# A Nanobody Against a DUF721 Domain-Containing Protein, Mutation by Mutation

The target is a bacterial DUF721 domain-containing protein; the sequence shown may be only one domain of it.

Target sequence: MEPIAEIIRRVLSRKGLEKGIKEAEVLGKWPQIAGTVLANHAEAVAIEKGILFLRVMDSAWRNELSLLSEELIKKINDDFGEKRVNRIHLI

Starting nanobody (the binder), each chain numbered sequentially: EVQLQASGGGLVQPGGSLRLSCAASGIPVSKYLMSWYRQAPGKQREVVATILVRGFTEYQDSVEGRFTISRDMAKNTVYLQMNSLKPEDTAVYFCNALDVLNEDENYWGQGTQVTVSS

Structure prediction before any mutation:
Amino acid sequence: MEPIAEIIRRVLSRKGLEKGIKEAEVLGKWPQIAGTVLANHAEAVAIEKGILFLRVMDSAWRNELSLLSEELIKKINDDFGEKRVNRIHLI
Amino acid sequence: EVQLQASGGGLVQPGGSLRLSCAASGIPVSKYLMSWYRQAPGKQREVVATILVRGFTEYQDSVEGRFTISRDMAKNTVYLQMNSLKPEDTAVYFCNALDVLNEDENYWGQGTQVTVSS
């Protein structure tokens, strides 16, 4: 029989991997979730510790997205049915 | 019912000016991305000017410096001031309202004809 310590280690390792996969799913679905207009003006480049990093080159759209941040977070999380993003950072 | 009523088109000589109006009802123009599009015969509809929810404006290169988009919140109306008009500006002009976060809310007005001819 496998020692219980090894079982626990495997479960914890899967949780870490599963979290990384879930965050990568956000980046992959960004164009679908954001829609045509936002995806053309903002690129999802990374997600770290629930912070979604968006690259936005146009200063006008950076200001627009700062206004929309809370609603955009809700839209992302609603699409996944669970909290994947807690904050958006514009770069 | 959402309605966008575009008006102010007409026939004008090259170098002239027109002011288009888009009166909105059923939505506040302040909460939508508001744009003017145009479509010339046999061509695809193209965006010429946009005013963002925060009030910043964007223009197609061919009209920048000549066209100005603005809005009047009290009248719930969006304007397109068109100066130094050229024959290539001849088109049907349409007003559009879009919710950037919910693109199912995408409303179009009827067009208004602008003709620039000597």
């Amino acid at each position: 029989m496998e020692p219980i310590a090894e079982i626990i280690r495997r479960v914890l390792s899967r949780k870490g991997l599963e979290k990384g996969i879930k965050e990568a799913e956000v980046l992959g679905k960004w164009p679908q979730i954001a829609g045509t207009v936002l995806a053309n003006h903002a690129e999802a480049v990374a997600i770290e510790k629930g912070i979604l990093f968006l690259r936005v080159m146009d200063s006008a759209w950076r200001n627009e997205l700062s206004l929309l941040s809370e609603e955009l977070i809700k839209k992302i999380n609603d699409d996944f049915g669970e909290k994947r993003v807690n904050r958006i950072h514009l770069i | 019912e959402v309605q966008l009523q575009a008006s102010g088109g007409g026939l004008v000589q090259p170098g002239g000016s027109l002011r288009l109006s888009c009166a909105a009802s059923g939505i506040p123009v302040s909460k939508y991305l508001m744009s003017w599009y145009r479509q010339a015969p046999g061509k695809q509809r193209e965006v010429v000017a946009t005013i963002l929810v925060r009030g910043f404006t964007e223009y197609q290169d061919s009209v920048e410096g000549r066209f100005t988009i603005s809005r009047d919140m009290a009248k719930n109306t969006v304007y397109l001031q068109m100066n130094s008009l050229k024959p290539e500006d001849t088109a049907v002009y349409f007003c559009n309202a879009l919710d950037v976060l919910n693109e199912d809310e995408n409303y179009w007005g009827q067009g208004t004809q602008v003709t620039v001819s000597s």

The structures described here are computed models, and every change in binding is a prediction, not a measurement.

1. The first variant carried F56V in CDR2 and L101S in CDR3 of the starting nanobody, and it scored far below this first parent. In the parent, F56 lay against the target's A60 and N63, while L101 sat among L68, E71 and L72 and made a backbone H-bond to K75. The variant's model was too uncertain to show what replaced these contacts. Serine is small and polar, so it probably suits the greasy surface of L68 and L72 poorly, but the two mutations were not separated. The parent stayed.

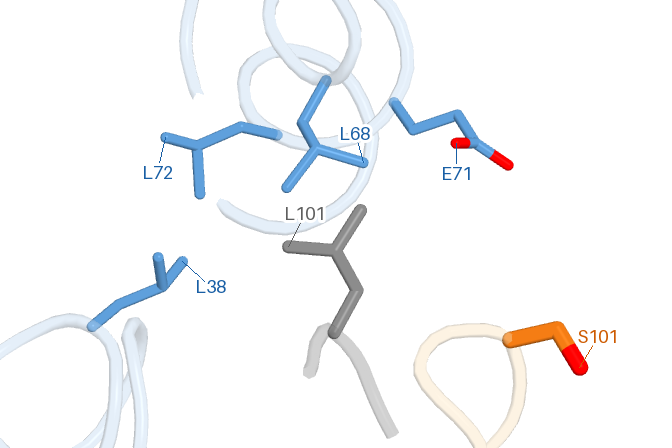
L101S laid onto the parent's pose, with the old side chain in gray, the new one in orange and the target's L38, L68, E71 and L72 in blue. These views use one predicted model apiece and draw its polar contacts as dashes; the description keeps to bonds found in a majority of the models.

2. Next, K31R in CDR1 was combined with V53M in CDR2. Predicted affinity increased, so both mutations were carried into a new parent. Neither K31 nor R31 had a steady target contact. Residue 53 kept its backbone H-bond to the target's E64 and its contact with L67, and as methionine it also reached L68. V100, in CDR3, lost its contact with W61. Methionine's longer, greasy side chain may have covered more of the surface, although K31R cannot be excluded as a contributor.

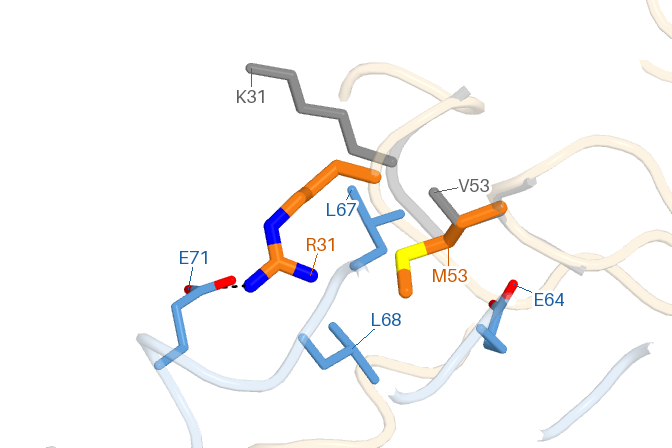
V53M and K31R, with the target's E64, L67, L68 and E71.

3. G55L, a single mutation in CDR2, was predicted to be strongly deleterious. G55 had no steady contact with the target, and the variant's pose was not reliable enough to say where L55 went. Contacts therefore do not explain the result. One possibility is that the added bulk fitted badly beside the neighboring side chains of this parent, which was retained.

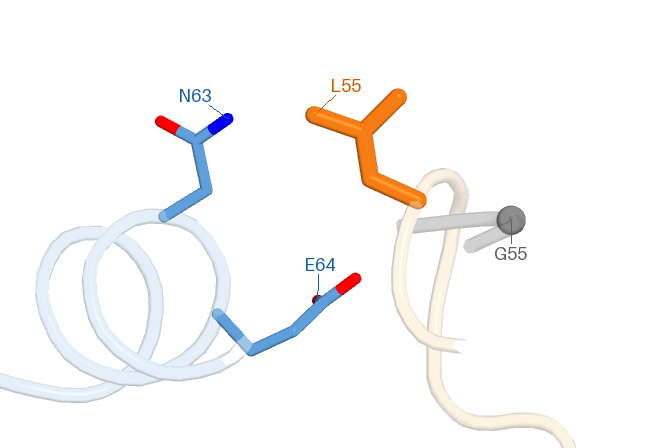
G55L, with the target's N63 and E64.

4. Three neighboring CDR2 mutations followed: L52Q, M53Y and R54Y. Together they underperformed the parent in silico by a wide margin. L52 had rested on the target's A60, W61 and E64, and M53 on E64, L67 and L68. The side chain of R54 had made H-bonds to S66 and to the backbone of N63. No dependable pose showed what became of these contacts. Two bulky aromatic rings plus a polar glutamine may simply have been hard to fit here, but the trial cannot apportion the blame. None was kept.

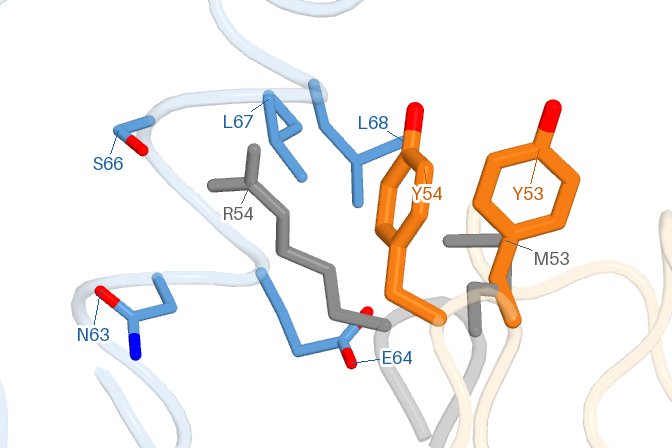
R54Y and M53Y, with the target's N63, E64, S66, L67 and L68.

5. This variant joined R31K and L33M in CDR1 to E103Y in CDR3, and its predicted affinity fell sharply. R31 had no steady contact and L33 touched the target's W61. E103 was more engaged: its side chain made H-bonds to T36 and to the backbone of T36 and V37. The new contacts could not be modelled with confidence. Tyrosine lacks glutamate's negative charge and is much larger, so it may not replace those H-bonds, though the other two mutations remain possible causes. The parent was unchanged.

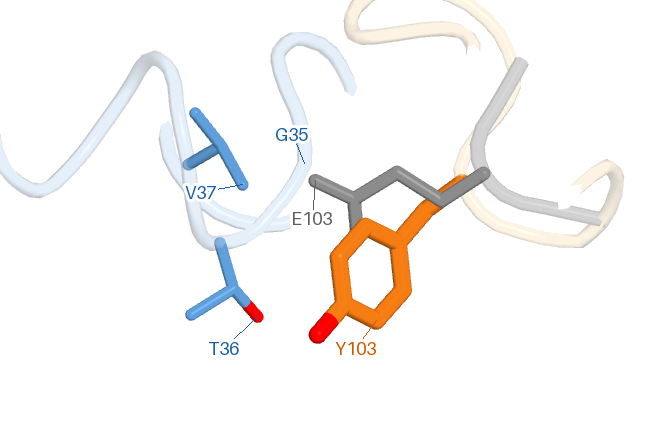
E103Y, with the target's G35, T36 and V37.

6. R54H, tested alone in CDR2, was predicted to be roughly neutral and was not adopted. Histidine gave up the arginine side chain's H-bonds to S66 and to the backbone of N63, but gained an H-bond to E64 and a contact with A60. The backbone H-bond to E64 survived. Nearby, M53 lost contact with L67, and F56 with N63. Both side chains are polar and can interact with acidic E64, which may be why the exchange roughly balanced.

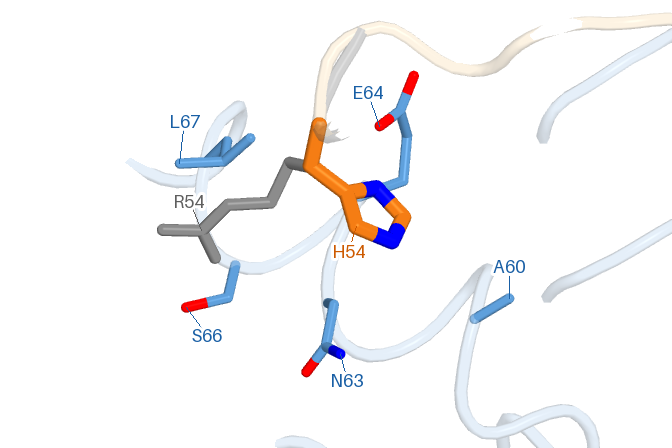
R54H, with the target's A60, N63, E64, S66 and L67.

7. F56A, another single CDR2 mutation, outperformed the parent in silico and was carried forward. On contacts alone this is surprising. F56 had covered the target's A60 and N63, whereas A56 kept only a slight touch on A60, and M53 lost its contacts with L67 and L68. The contacts do not account for the gain; relief of crowding around a large aromatic ring is one possible reason.

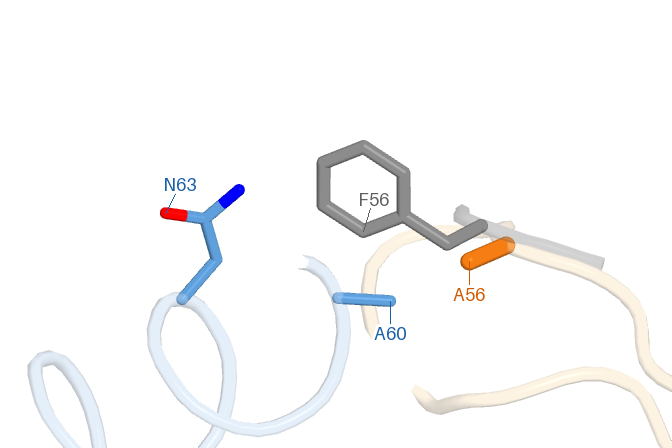
F56A, with the target's A60 and N63.

8. With A56 now in the parent, L33M in CDR1 was paired with R54K in CDR2. The pair scored about level with the parent and was not kept. M33 stayed on the target's W61 and added V37. K54 preserved residue 54's contacts with N63, E64 and L67, along with its backbone H-bond to E64, while L52 lost A60. Both mutations are conservative, one greasy for greasy and the other positive for positive, which fits the small effect.

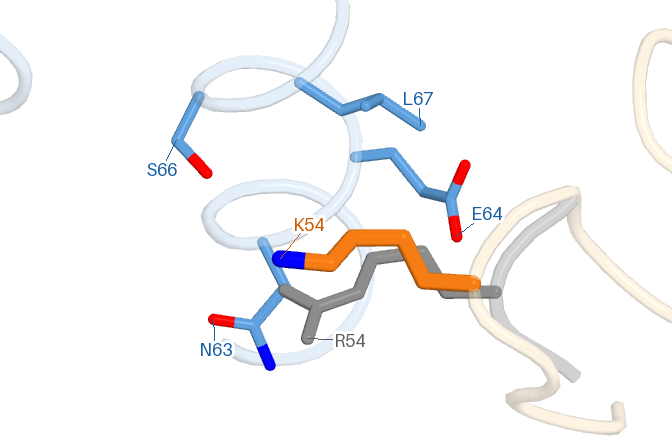
R54K, with the target's N63, E64, S66 and L67.

9. L101A in CDR3 was tested alone, and predicted affinity decreased. A101 kept its contact with the target's E71 and its backbone H-bond to K75, but no longer reached L68 or L72. The binder's D99 also came close to E71, placing two negative charges near each other. Alanine is probably too short to fill the greasy site that leucine occupied. L101 remained in the parent.

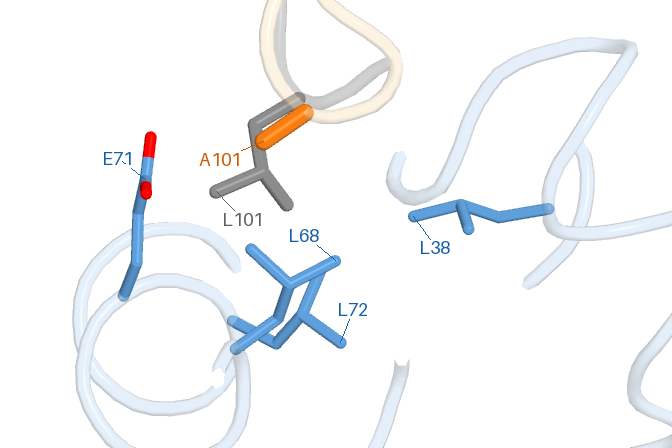
L101A, with the target's L38, L68, E71 and L72.

10. L33F in CDR1 and L98I in CDR3 made a variant that ranked far below the parent. F33 still lay on the target's W61 and added E64, and I98 kept the same faint touch on V37 as L98. Around them, L52 lost A60, M53 exchanged E64 for L68, and V100 lost L38. The larger phenylalanine may have disturbed its neighbors, but L98I was not tested separately. Neither mutation was retained.

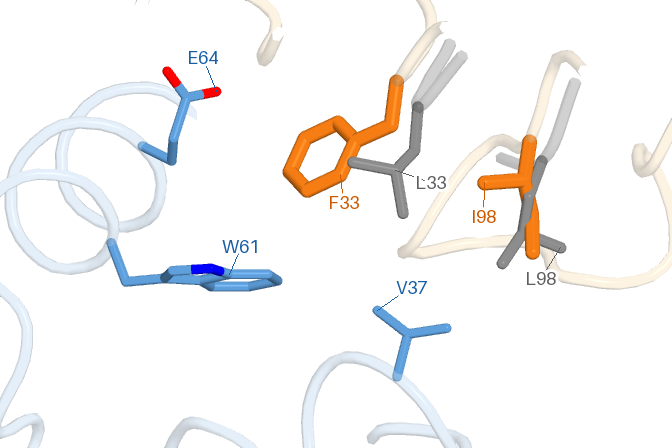
L33F and L98I, with the target's V37, W61 and E64.

11. L33N in CDR1 came with L52I in CDR2, and the combination was predicted to be strongly deleterious. I52 held the same contacts as L52, with A60, W61 and E64 of the target. N33 made only slight contact with V37, W61 and E64, and M53 lost its contact with E64. Polar asparagine is probably a poor partner for W61's greasy ring, although L52I cannot be cleared. The parent stood.

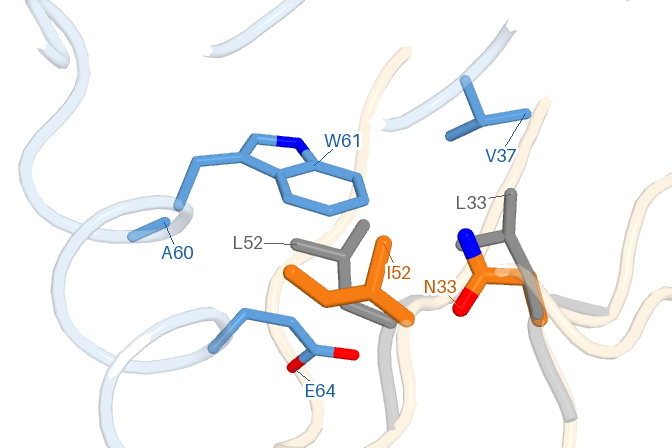
L52I and L33N, with the target's V37, A60, W61 and E64.

12. L52R in CDR2 and L101H in CDR3 together cost a great deal of predicted affinity. L52 had sat on the target's A60, W61 and E64, and L101 among L68, E71 and L72. No trustworthy pose was available for either replacement. Both introduce polar side chains where leucine met partly greasy surface, a plausible but unseparated cause. Both leucines stayed.

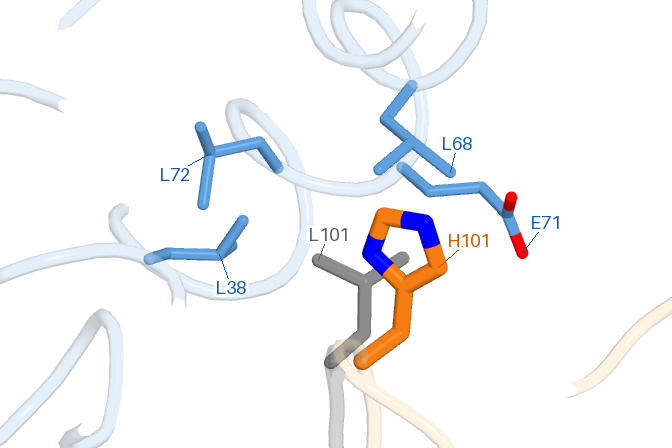
L101H laid onto the parent's pose, with the target's L38, L68, E71 and L72.

13. Two CDR3 mutations, V100S and E103H, produced a variant that fell far below the parent in silico. V100 had rested on the target's V37 and L38, while the side chain of E103 made H-bonds to T36 and to the backbone of T36 and V37. The variant's own contacts could not be placed reliably. Serine loses greasy surface and histidine loses glutamate's negative charge, so either change could have hurt. The parent was kept.

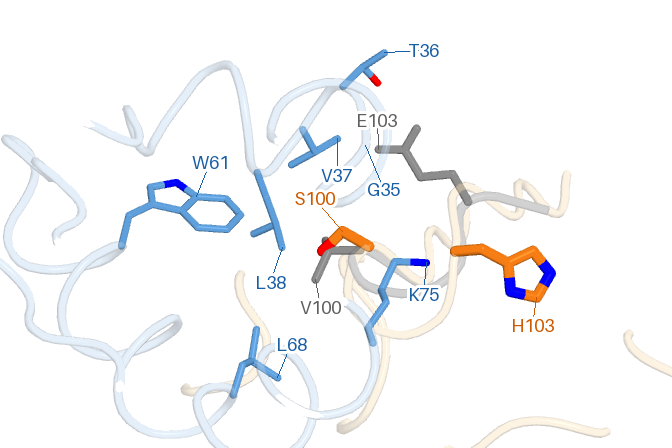
E103H and V100S laid onto the parent's pose, with the target's G35, T36, V37, L38, W61, L68 and K75.

14. L52A, R54A and G55L changed three CDR2 positions at once, and the variant was predicted to be beneficial. All three entered the new parent. A52 lost A60 but kept W61 and E64; A54 lost L67 but kept N63, E64 and its backbone H-bond to E64. L55 and A56 each gained a backbone H-bond to E64, and M53 regained L68 while losing its contact with E64. L33 lost W61. Smaller side chains at 52 and 54 may have let the loop settle better and made room for L55, but the three effects were not separated.

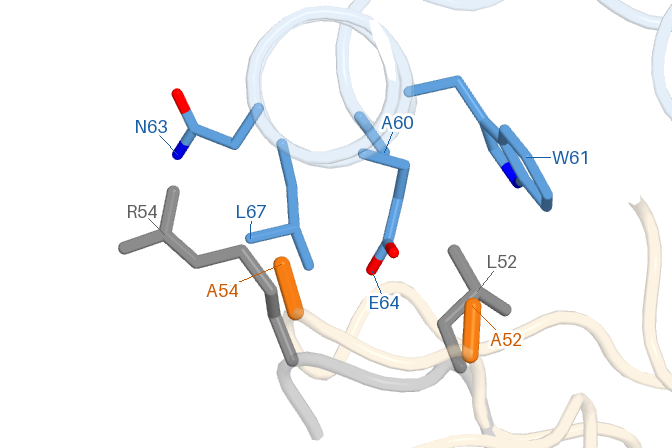
R54A and L52A, with the target's A60, W61, N63, E64 and L67.

15. From that parent, A52V and L55Q in CDR2 were joined to V100L in CDR3. The variant scored far below the parent, yet its modelled contacts looked almost intact. V52 still touched the target's W61 and E64, Q55 kept its backbone H-bond to E64, and L100 held V37, L38 and L68 while adding W61. The contacts do not explain the drop; extra bulk at 52 and 100 may have strained the fit. No mutation was adopted.

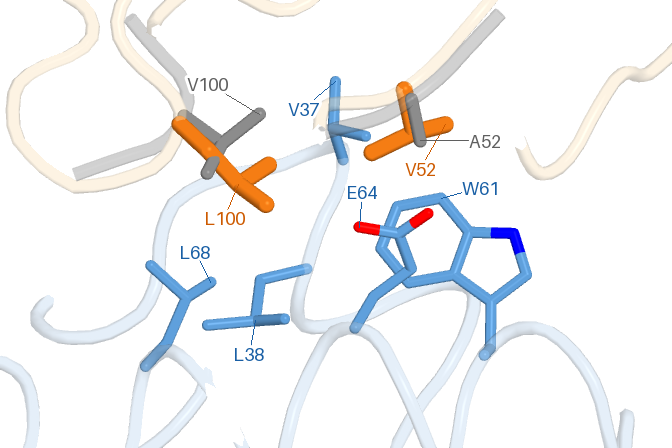
V100L and A52V, with the target's V37, L38, W61, E64 and L68.

16. R31F in CDR1 and L101F in CDR3 sent predicted affinity sharply down. In this parent, R31 formed a salt bridge with the target's E71, which uncharged F31 could not replace. F101 touched L38, L68, E71, L72 and K75, but the backbone H-bond to K75 was gone. Losing the charge pair is a likely contributor, though the bulkier F101 may also have mattered. R31 and L101 were retained.

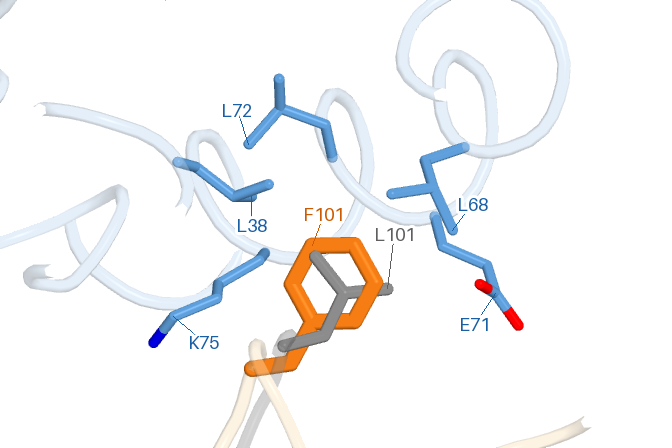
L101F, with the target's L38, L68, E71, L72 and K75.

17. V29F in CDR1 and E105D in CDR3 were predicted to be neutral together, and the parent was left as it was. Neither position had a steady target contact before or after. Elsewhere, L33 moved from V37 to W61, and E58 lost its H-bond to W61. Distance from the target, and the unchanged negative charge at 105, fit the small effect.

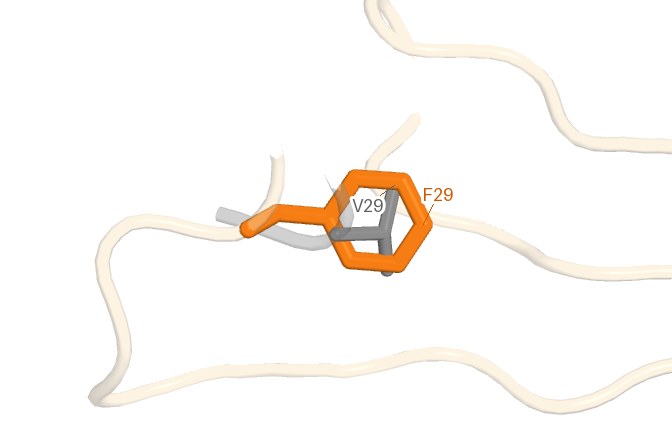
V29F, at a position with no target residue close enough to be drawn.

18. L55G and A56F, both in CDR2, gave a variant that underperformed the parent in silico, by a plain rather than a large margin. G55 and F56 kept their backbone H-bonds to the target's E64, and F56 even added contact with W61. However, E58 lost its H-bonds to H41 and W61, and L101 lost L72. The large ring may have pushed other contacts out of place, but L55G could also have contributed. Neither was kept.

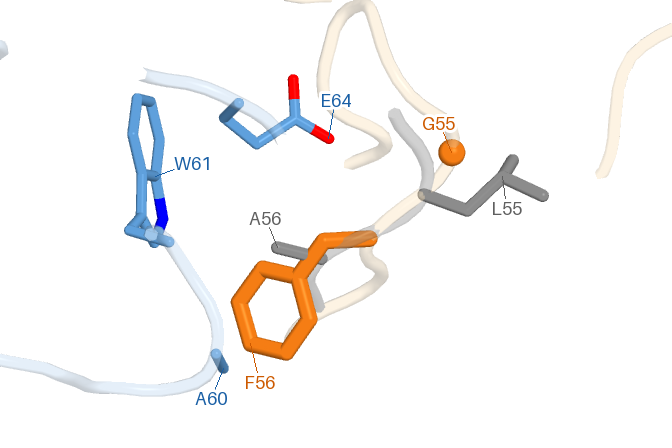
A56F and L55G, with the target's A60, W61 and E64.

The overall best design is therefore the parent from variant 14. It carries K31R, L52A, V53M, R54A, G55L and F56A, and its predicted affinity is far above that of the starting nanobody.

Final nanobody: EVQLQASGGGLVQPGGSLRLSCAASGIPVSRYLMSWYRQAPGKQREVVATIAMALATEYQDSVEGRFTISRDMAKNTVYLQMNSLKPEDTAVYFCNALDVLNEDENYWGQGTQVTVSS

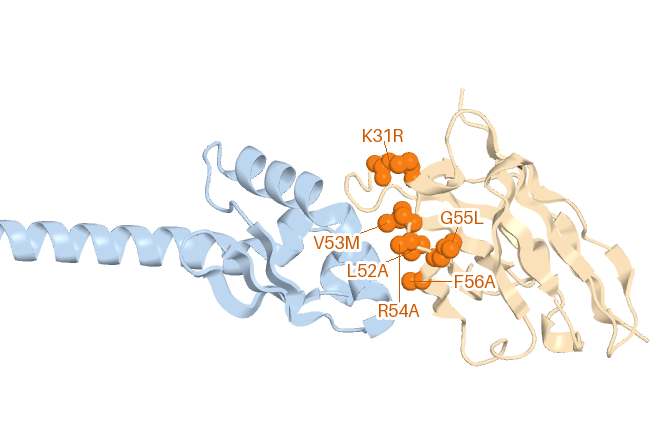
The whole final complex, with the target in pale blue, the binder in pale orange and the side chains that differ from the start as orange spheres.

**What this target wants from a binder**

The predictions favor a CDR3 that pairs greasy side chains with one acid. L101 belongs among the target's L68, E71 and L72: alanine alone was worse there, and serine, histidine and phenylalanine all appeared in failed combinations. V100 suits V37, L38 and L68; serine and leucine both failed there, but only alongside other mutations. E103 should keep its negative charge for H-bonds around T36 and V37, since tyrosine and histidine appeared only in variants that did badly.

In CDR2, the predictions favor a compact loop whose backbone makes H-bonds to E64. Alanine at 56 is the best supported choice, having helped on its own. Alanine at 52 and 54 succeeded only together with L55, and L55 alone had failed in an earlier parent, so these three are best treated as a set. Methionine at 53 offers greasy reach toward L68, though it arrived with K31R.

In CDR1, a greasy residue at 33 suits V37 and W61. Leucine is the safe choice, methionine was tolerated alongside R54K, and asparagine and phenylalanine fared badly in combinations. Arginine at 31 can pair with E71. What to avoid, as far as these predictions go, is polar replacements on the greasy patches, loss of charge at 31 or 103, and bulk in the CDR2 loop without room for it. Added contact alone did not guarantee a better prediction.